# Side-chain replacements in a nanobody against a carboxymuconolactone decarboxylase family protein

A surface that mixes leucines with lysines poses an awkward chemical problem: a binder must cover nonpolar groups without stranding the charges and backbone groups between them. This carboxymuconolactone decarboxylase family protein from Pseudomonadota presents such a site, built from helices and loops. All structures and outcomes here come from computation, not measurement.

Target sequence, possibly a single domain: MTIAEDNWNLIKKFTNLTLEDIEKQFVQIFPDLANKIIDDIYGSAYRRKHISMKTRHLITIGIISAMGGCENQLQFQLKAALSLGITPEEIREAFIQVAVFAGNARAINSATIFHSILTEEKINND

Starting nanobody (VHH), 114 residues: QVQLVESGGGLVQVGGSLRLSCVVSGSIFNIFNMGWYRQAPGKRREMVADITMSGYPEYAGSVKGRFTISRDNAKKTSYLQMNNVKPEDTGVYYCRLISDGEYWGQGTQVTVSS

Numbering is sequential along each chain and follows no antibody scheme. Every replacement is in the nanobody, and each design is compared with the template, the best sequence so far.

## Design 1: R96I

The predicted effect of R96I in CDR3 is positive. Arginine only grazes target T87, and isoleucine makes no lasting contact, so the benefit is probably indirect. In CDR1, F32 gains target L82 and N33 hydrogen-bonds to the target S83 backbone, while F29 trades target L82 and I117 for K122. This becomes the template.

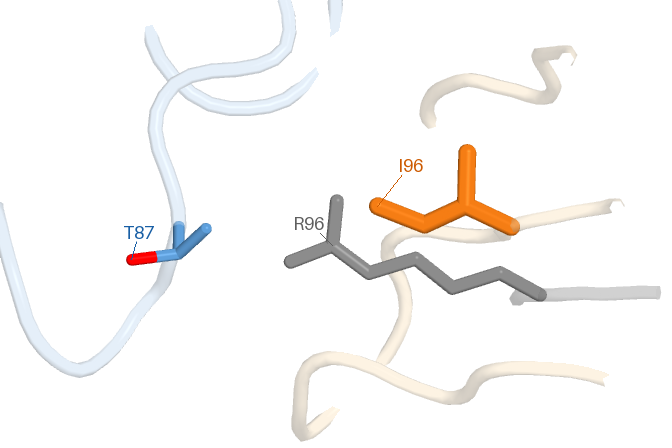
R96I near target T87, with the old side chain gray, the new one orange and target residues blue. Each close-up shows one of several predicted models, with close polar atoms joined by dashes; the text goes by what most predictions agree on, which may be fewer bonds.

## Design 2: S99Y

S99Y in CDR3 has a strongly negative predicted effect. The serine lies at the fringe of target L82, P88 and L118; with tyrosine, no reliable complex emerges. A ring might seem suited to these nonpolar neighbors, but there may be no room for it. Serine stays.

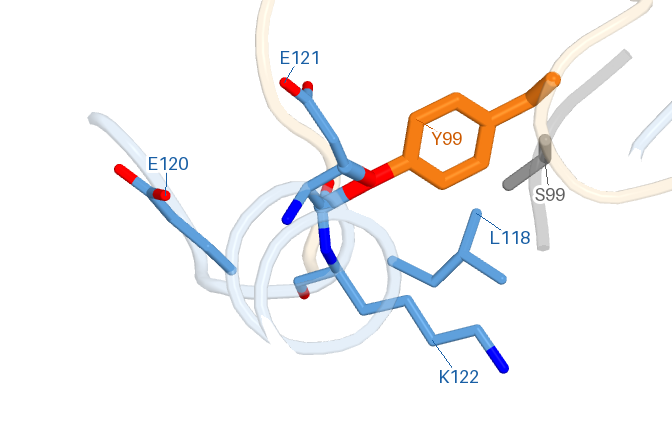
S99Y with target L118, E120, E121 and K122.

## Design 3: F29I and T52H

Pairing F29I in CDR1 with T52H in CDR2 gives a positive predicted effect. Residue 29 keeps target T119 and exchanges L118 and K122 for E121. Histidine, like threonine, lies against target K13, but also reaches L84 and hydrogen-bonds to the S83 backbone. Binder E58 now leans against target K13 too. The ring plausibly fills this space better, though neither replacement can be credited alone. Both enter the template.

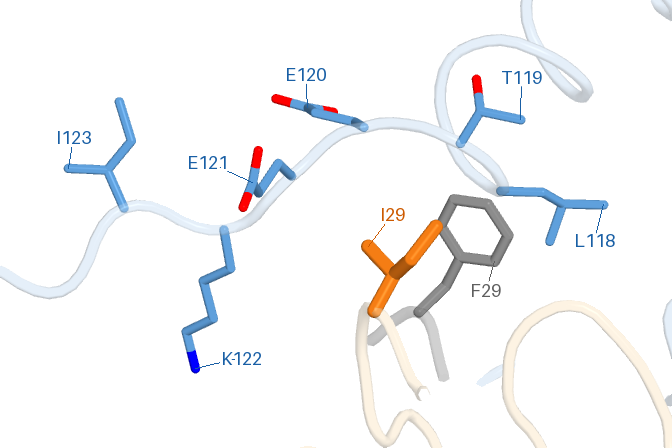
F29I beside the target stretch from L118 to I123.

## Design 4: F32H and H52F

For F32H in CDR1 with H52F in CDR2, the predicted effect is negative. Histidine at 32 holds target L82 but loses I117. Phenylalanine at 52 retains target K13 and L84 but cannot form the hydrogen bond to S83, and neighboring M53 loses target T15 and K79. Either replacement could be responsible, and neither is kept.

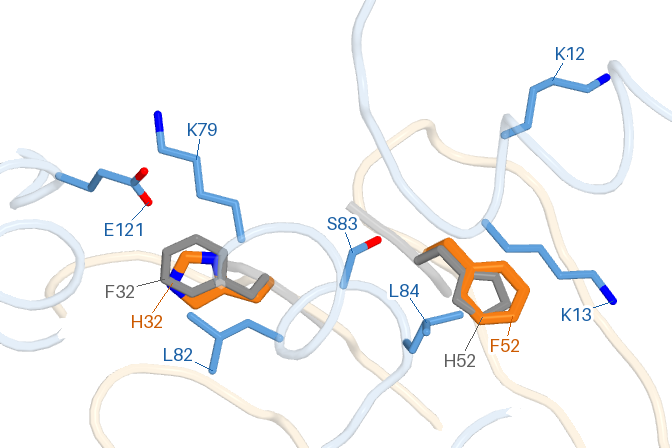
H52F and F32H among target K12, K13, K79, L82, S83, L84 and E121.

## Design 5: H52M and D100S

The predicted effect is essentially neutral when H52M in CDR2 accompanies D100S in CDR3. Methionine covers target K13, S83 and L84 without the hydrogen bond, while residue 100 only brushes target P88 and L118 either way. Unless the changes cancel, neither that bond nor the aspartate's charge seems essential. The template stands.

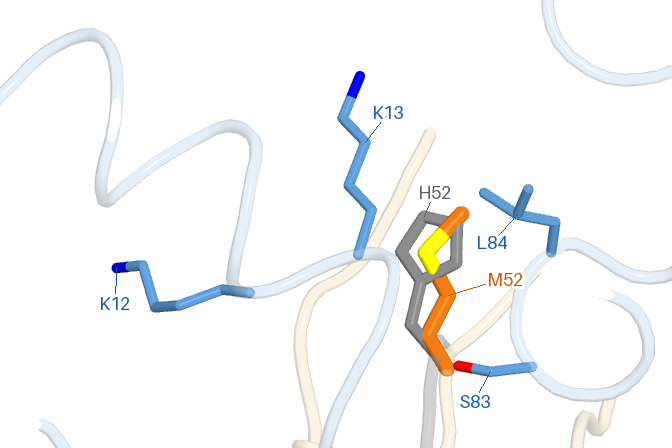
H52M with target K12, K13, S83 and L84.

## Design 6: E58Q and G101D

E58Q in CDR2 and G101D in CDR3 together have a strongly negative predicted effect. E58 forms a salt bridge with target K13, G101 skims target P88, and the variant has no trustworthy binding mode. Glutamine removes the bridging charge, while aspartate adds bulk and restricts the backbone; either could hurt. Both are dropped.

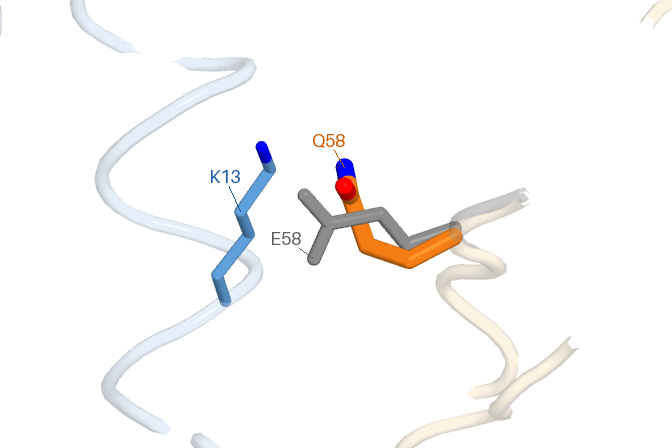
E58Q near target K13, with the variant laid onto the template's pose.

## Design 7: F32W

With F32W in CDR1, the predicted effect is sharply negative. Tryptophan keeps phenylalanine's partners, target L82 and I117, and adds K79, but binder M53 loses that same lysine. The larger ring may crowd its surroundings, a reminder that an added contact need not improve the fit. Phenylalanine remains.

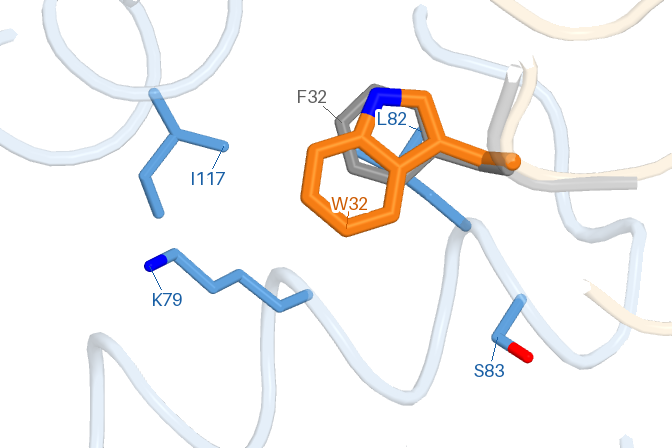
F32W against target K79, L82, S83 and I117.

## Design 8: I29L and N30I

The CDR1 pair I29L and N30I produces a large negative predicted effect. In the template, I29 meets target T119 and E121, and N30 hydrogen-bonds to the target E120 backbone. The variant cannot be placed dependably. A branched nonpolar residue at 30 may suit this polar stretch poorly, but the leucine could also contribute. The template is unchanged.

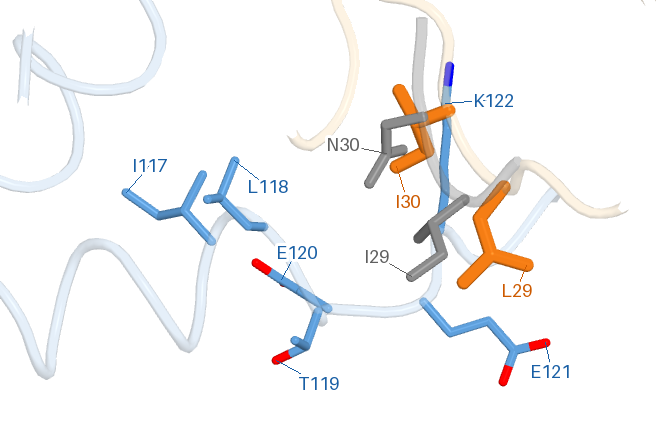
I29L and N30I along target I117 to K122, with the variant superposed on the template's pose.

## Design 9: H52F and I96R

Combining H52F in CDR2 with I96R in CDR3 yields a positive predicted effect. Phenylalanine again covers target K13 and L84, giving up the S83 hydrogen bond. Where isoleucine made no lasting contact, the restored arginine hydrogen-bonds to the target G85 backbone, despite the like charge of target K54 nearby. Since removing this arginine helped in design 1, its value may depend on the surrounding sequence. The two contributions cannot be separated, and both are carried forward.

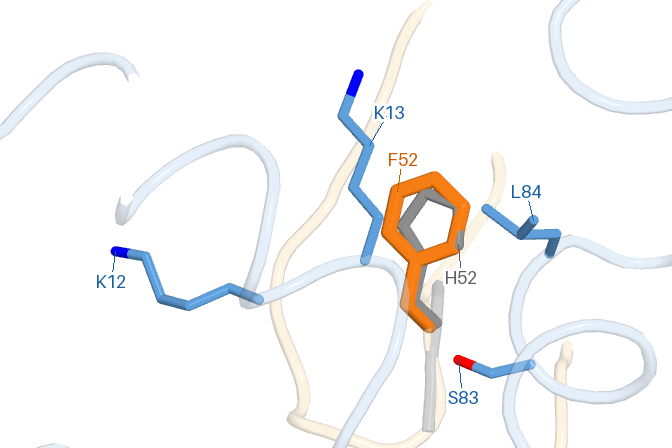
H52F beside target K12, K13, S83 and L84.

## Design 10: F52L

On its own, F52L in CDR2 has a negative predicted effect. Leucine keeps target K13 but touches S83 in place of L84; binder Y56 also loses target N9, and I98 loses target G85. Nonpolar character alone seems insufficient, and reaching both the lysine's aliphatic stem and L84 probably matters. Phenylalanine is retained.

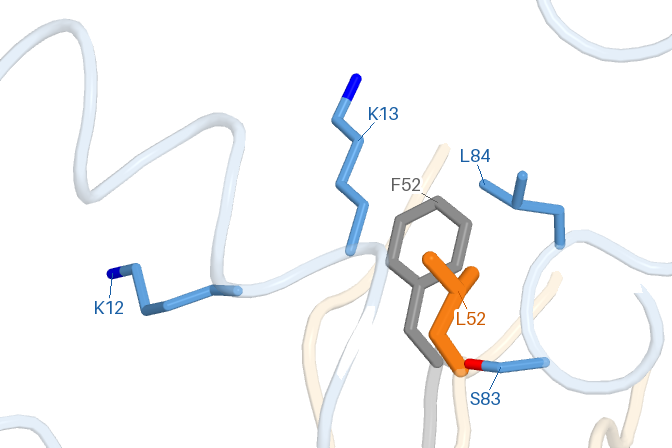
F52L with target K12, K13, S83 and L84.

## Design 11: N33V

The predicted effect of N33V in CDR1 is strongly negative. Valine sits against target S83 and G85 but cannot reproduce asparagine's hydrogen bond to the S83 backbone. Binder F32 also loses target I117, and M53 loses target T15. The amide likely anchors the loop while satisfying a polar group that valine merely covers. Asparagine stays.

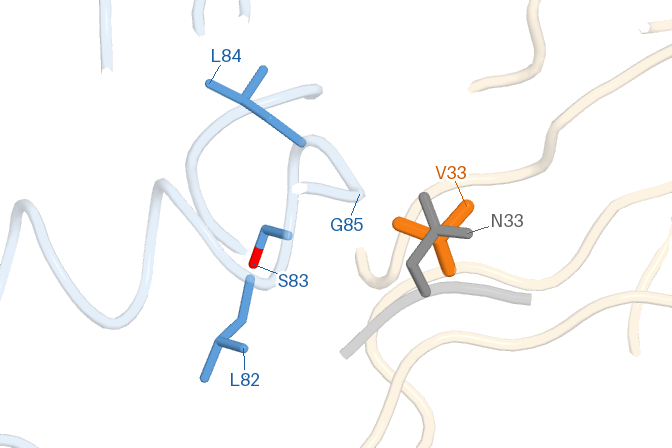
N33V beside target L82, S83, L84 and G85.

## Design 12: S54T and Y56A

In CDR2, S54T with Y56A carries a negative predicted effect. Threonine preserves serine's hydrogen bond to the target K12 backbone and its contact with N16. Tyrosine spans target N9, K12 and K13, whereas alanine scarcely reaches K12. The missing ring is the likelier cause, though it is not tested alone. Neither replacement is adopted.

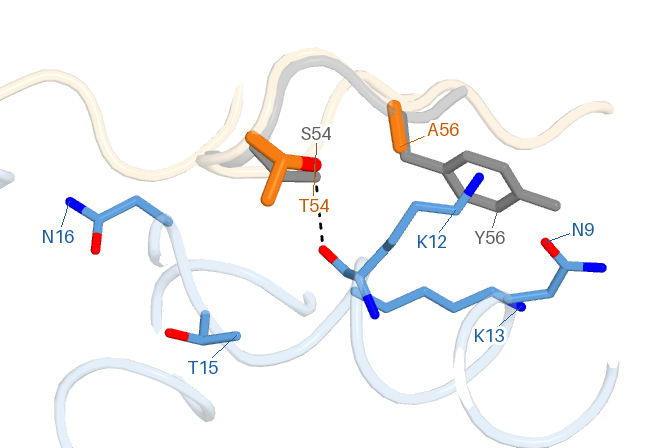
S54T and Y56A with target N9, K12, K13, T15 and N16.

## Design 13: I29F and G101S

When I29F in CDR1 joins G101S in CDR3, the predicted effect is heavily negative. I29 has no lasting contact in this template, G101 just brushes target P88, and the variant lacks a credible pose. The contacts do not explain this. Earlier templates accommodate F29, which casts suspicion on losing the glycine without proving it. The template holds.

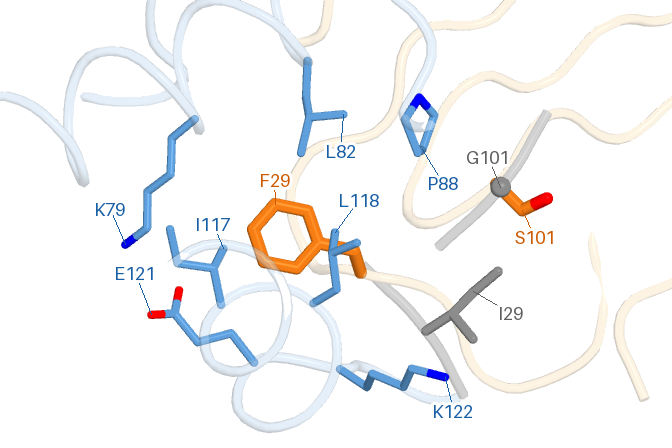
I29F and G101S with target K79, L82, P88, I117, L118, E121 and K122.

## Design 14: F32I

For F32I in CDR1, the predicted effect is negative. Isoleucine retains target L82 but meets S83 instead of I117. Taken with histidine, which also loses I117, and the bulkier tryptophan, this suggests a space matched to a phenyl ring. F32 is kept.

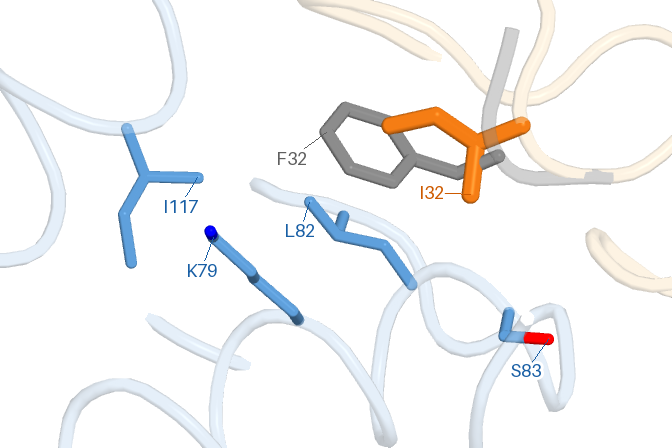
F32I among target K79, L82, S83 and I117.

## Design 15: E58F and E102Y

A large negative predicted effect follows from E58F in CDR2 with E102Y in CDR3. The glutamates respectively form the salt bridge to target K13 and rest against target T87; with the aromatics, the complex cannot be modelled reliably. Losing the bridge is a plausible cause, but the replacement at 102 may matter as much. Both glutamates remain.

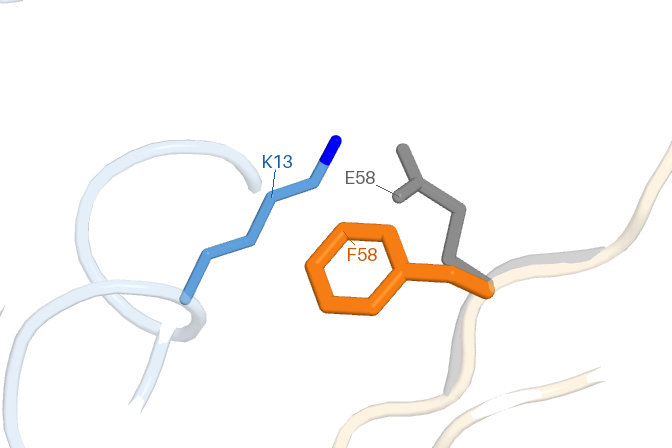
E58F near target K13, with the variant overlaid on the template's pose.

## Design 16: E102G

E102G in CDR3 has a strongly negative predicted effect. Glutamate's contact with target T87 gives way to glancing approaches to T87, P88 and E89, and binder N30 loses target K122. That modest loss hardly explains so large an effect; glycine may also loosen the base of the loop. It is not adopted.

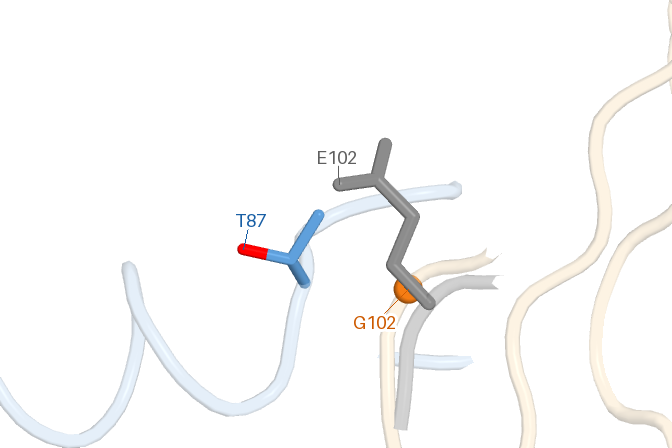
E102G next to target T87.

## Design 17: N30G and Y56F

With N30G in CDR1 and Y56F in CDR2, the predicted effect is negligible. Residue 30 leaves target K122 and only skims I123, while binder I29 picks up target L118 and K122, and F32 loses target I117. Phenylalanine at 56 keeps target N9, K12 and K13, suggesting that the ring matters more than its hydroxyl. The template stays as it is.

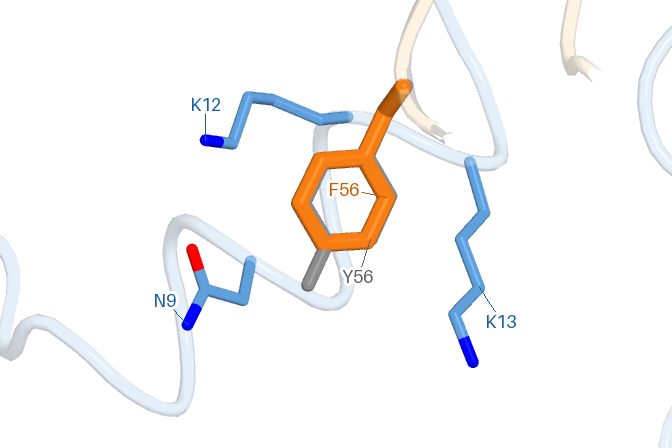
Y56F against target N9, K12 and K13.

## Design 18: E58K

The predicted effect of E58K in CDR2 is severely negative. A positive charge replaces the salt-bridge partner of target K13, and no dependable pose remains. Repulsion is a reasonable inference, although the glutamine and phenylalanine designs hint that simply losing the acid is costly. Glutamate stays.

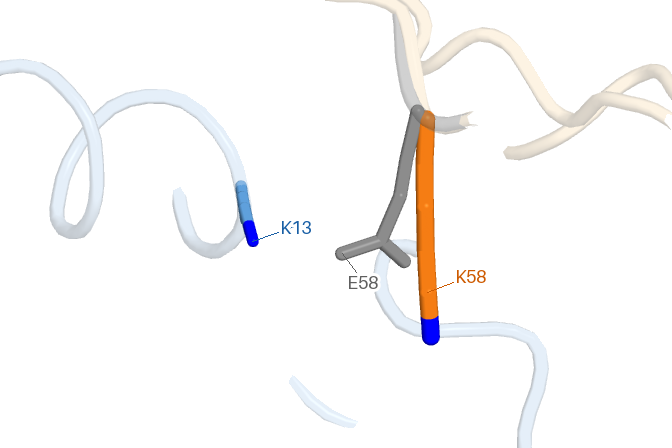
E58K near target K13, with the variant placed on the template's pose.

## The resulting nanobody

Design 9 is the best overall, with a confidently modelled interface and a strongly positive predicted effect relative to the start. Because position 96 returns to arginine, its net replacements are just F29I and T52F.

Its sequence: QVQLVESGGGLVQVGGSLRLSCVVSGSIINIFNMGWYRQAPGKRREMVADIFMSGYPEYAGSVKGRFTISRDNAKKTSYLQMNNVKPEDTGVYYCRLISDGEYWGQGTQVTVSS

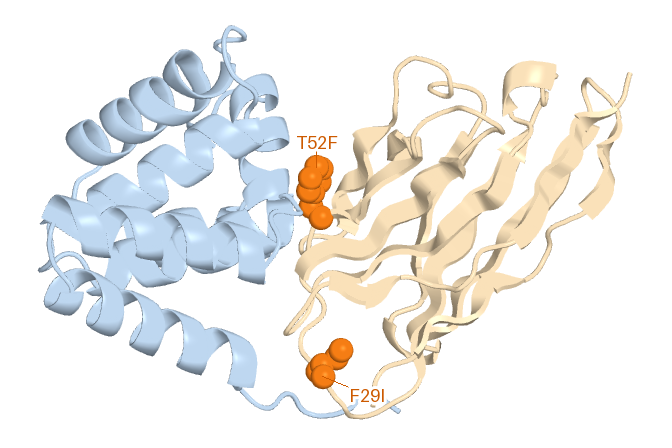
The whole final complex, with the target pale blue, the binder pale orange and side chains that differ from the start as orange spheres.

## What this target wants

Around target K12 and K13, the predictions favor rings beside the lysine stems and an acid near the K13 charge. In the binder, that means phenylalanine at 52, reaching target L84, tyrosine or phenylalanine at 56, and glutamate at 58. S54 hydrogen-bonds to the target K12 backbone, while M53 covers target T15, N16, K79 and S83.

Along target L82 to T87, they favor close fit combined with backbone hydrogen bonds: binder F32 against target L82 and I117, N33 bonded to target S83, and, in this context, R96 bonded to target G85. Binder I98 and E102 complete the patch at target T87.

The predictions argue against resizing F32, making position 33 nonpolar, reversing the charge at 58, putting a bulky ring at 99 or stripping the side chain from 102. G101 is best left alone, though the evidence comes only from paired replacements.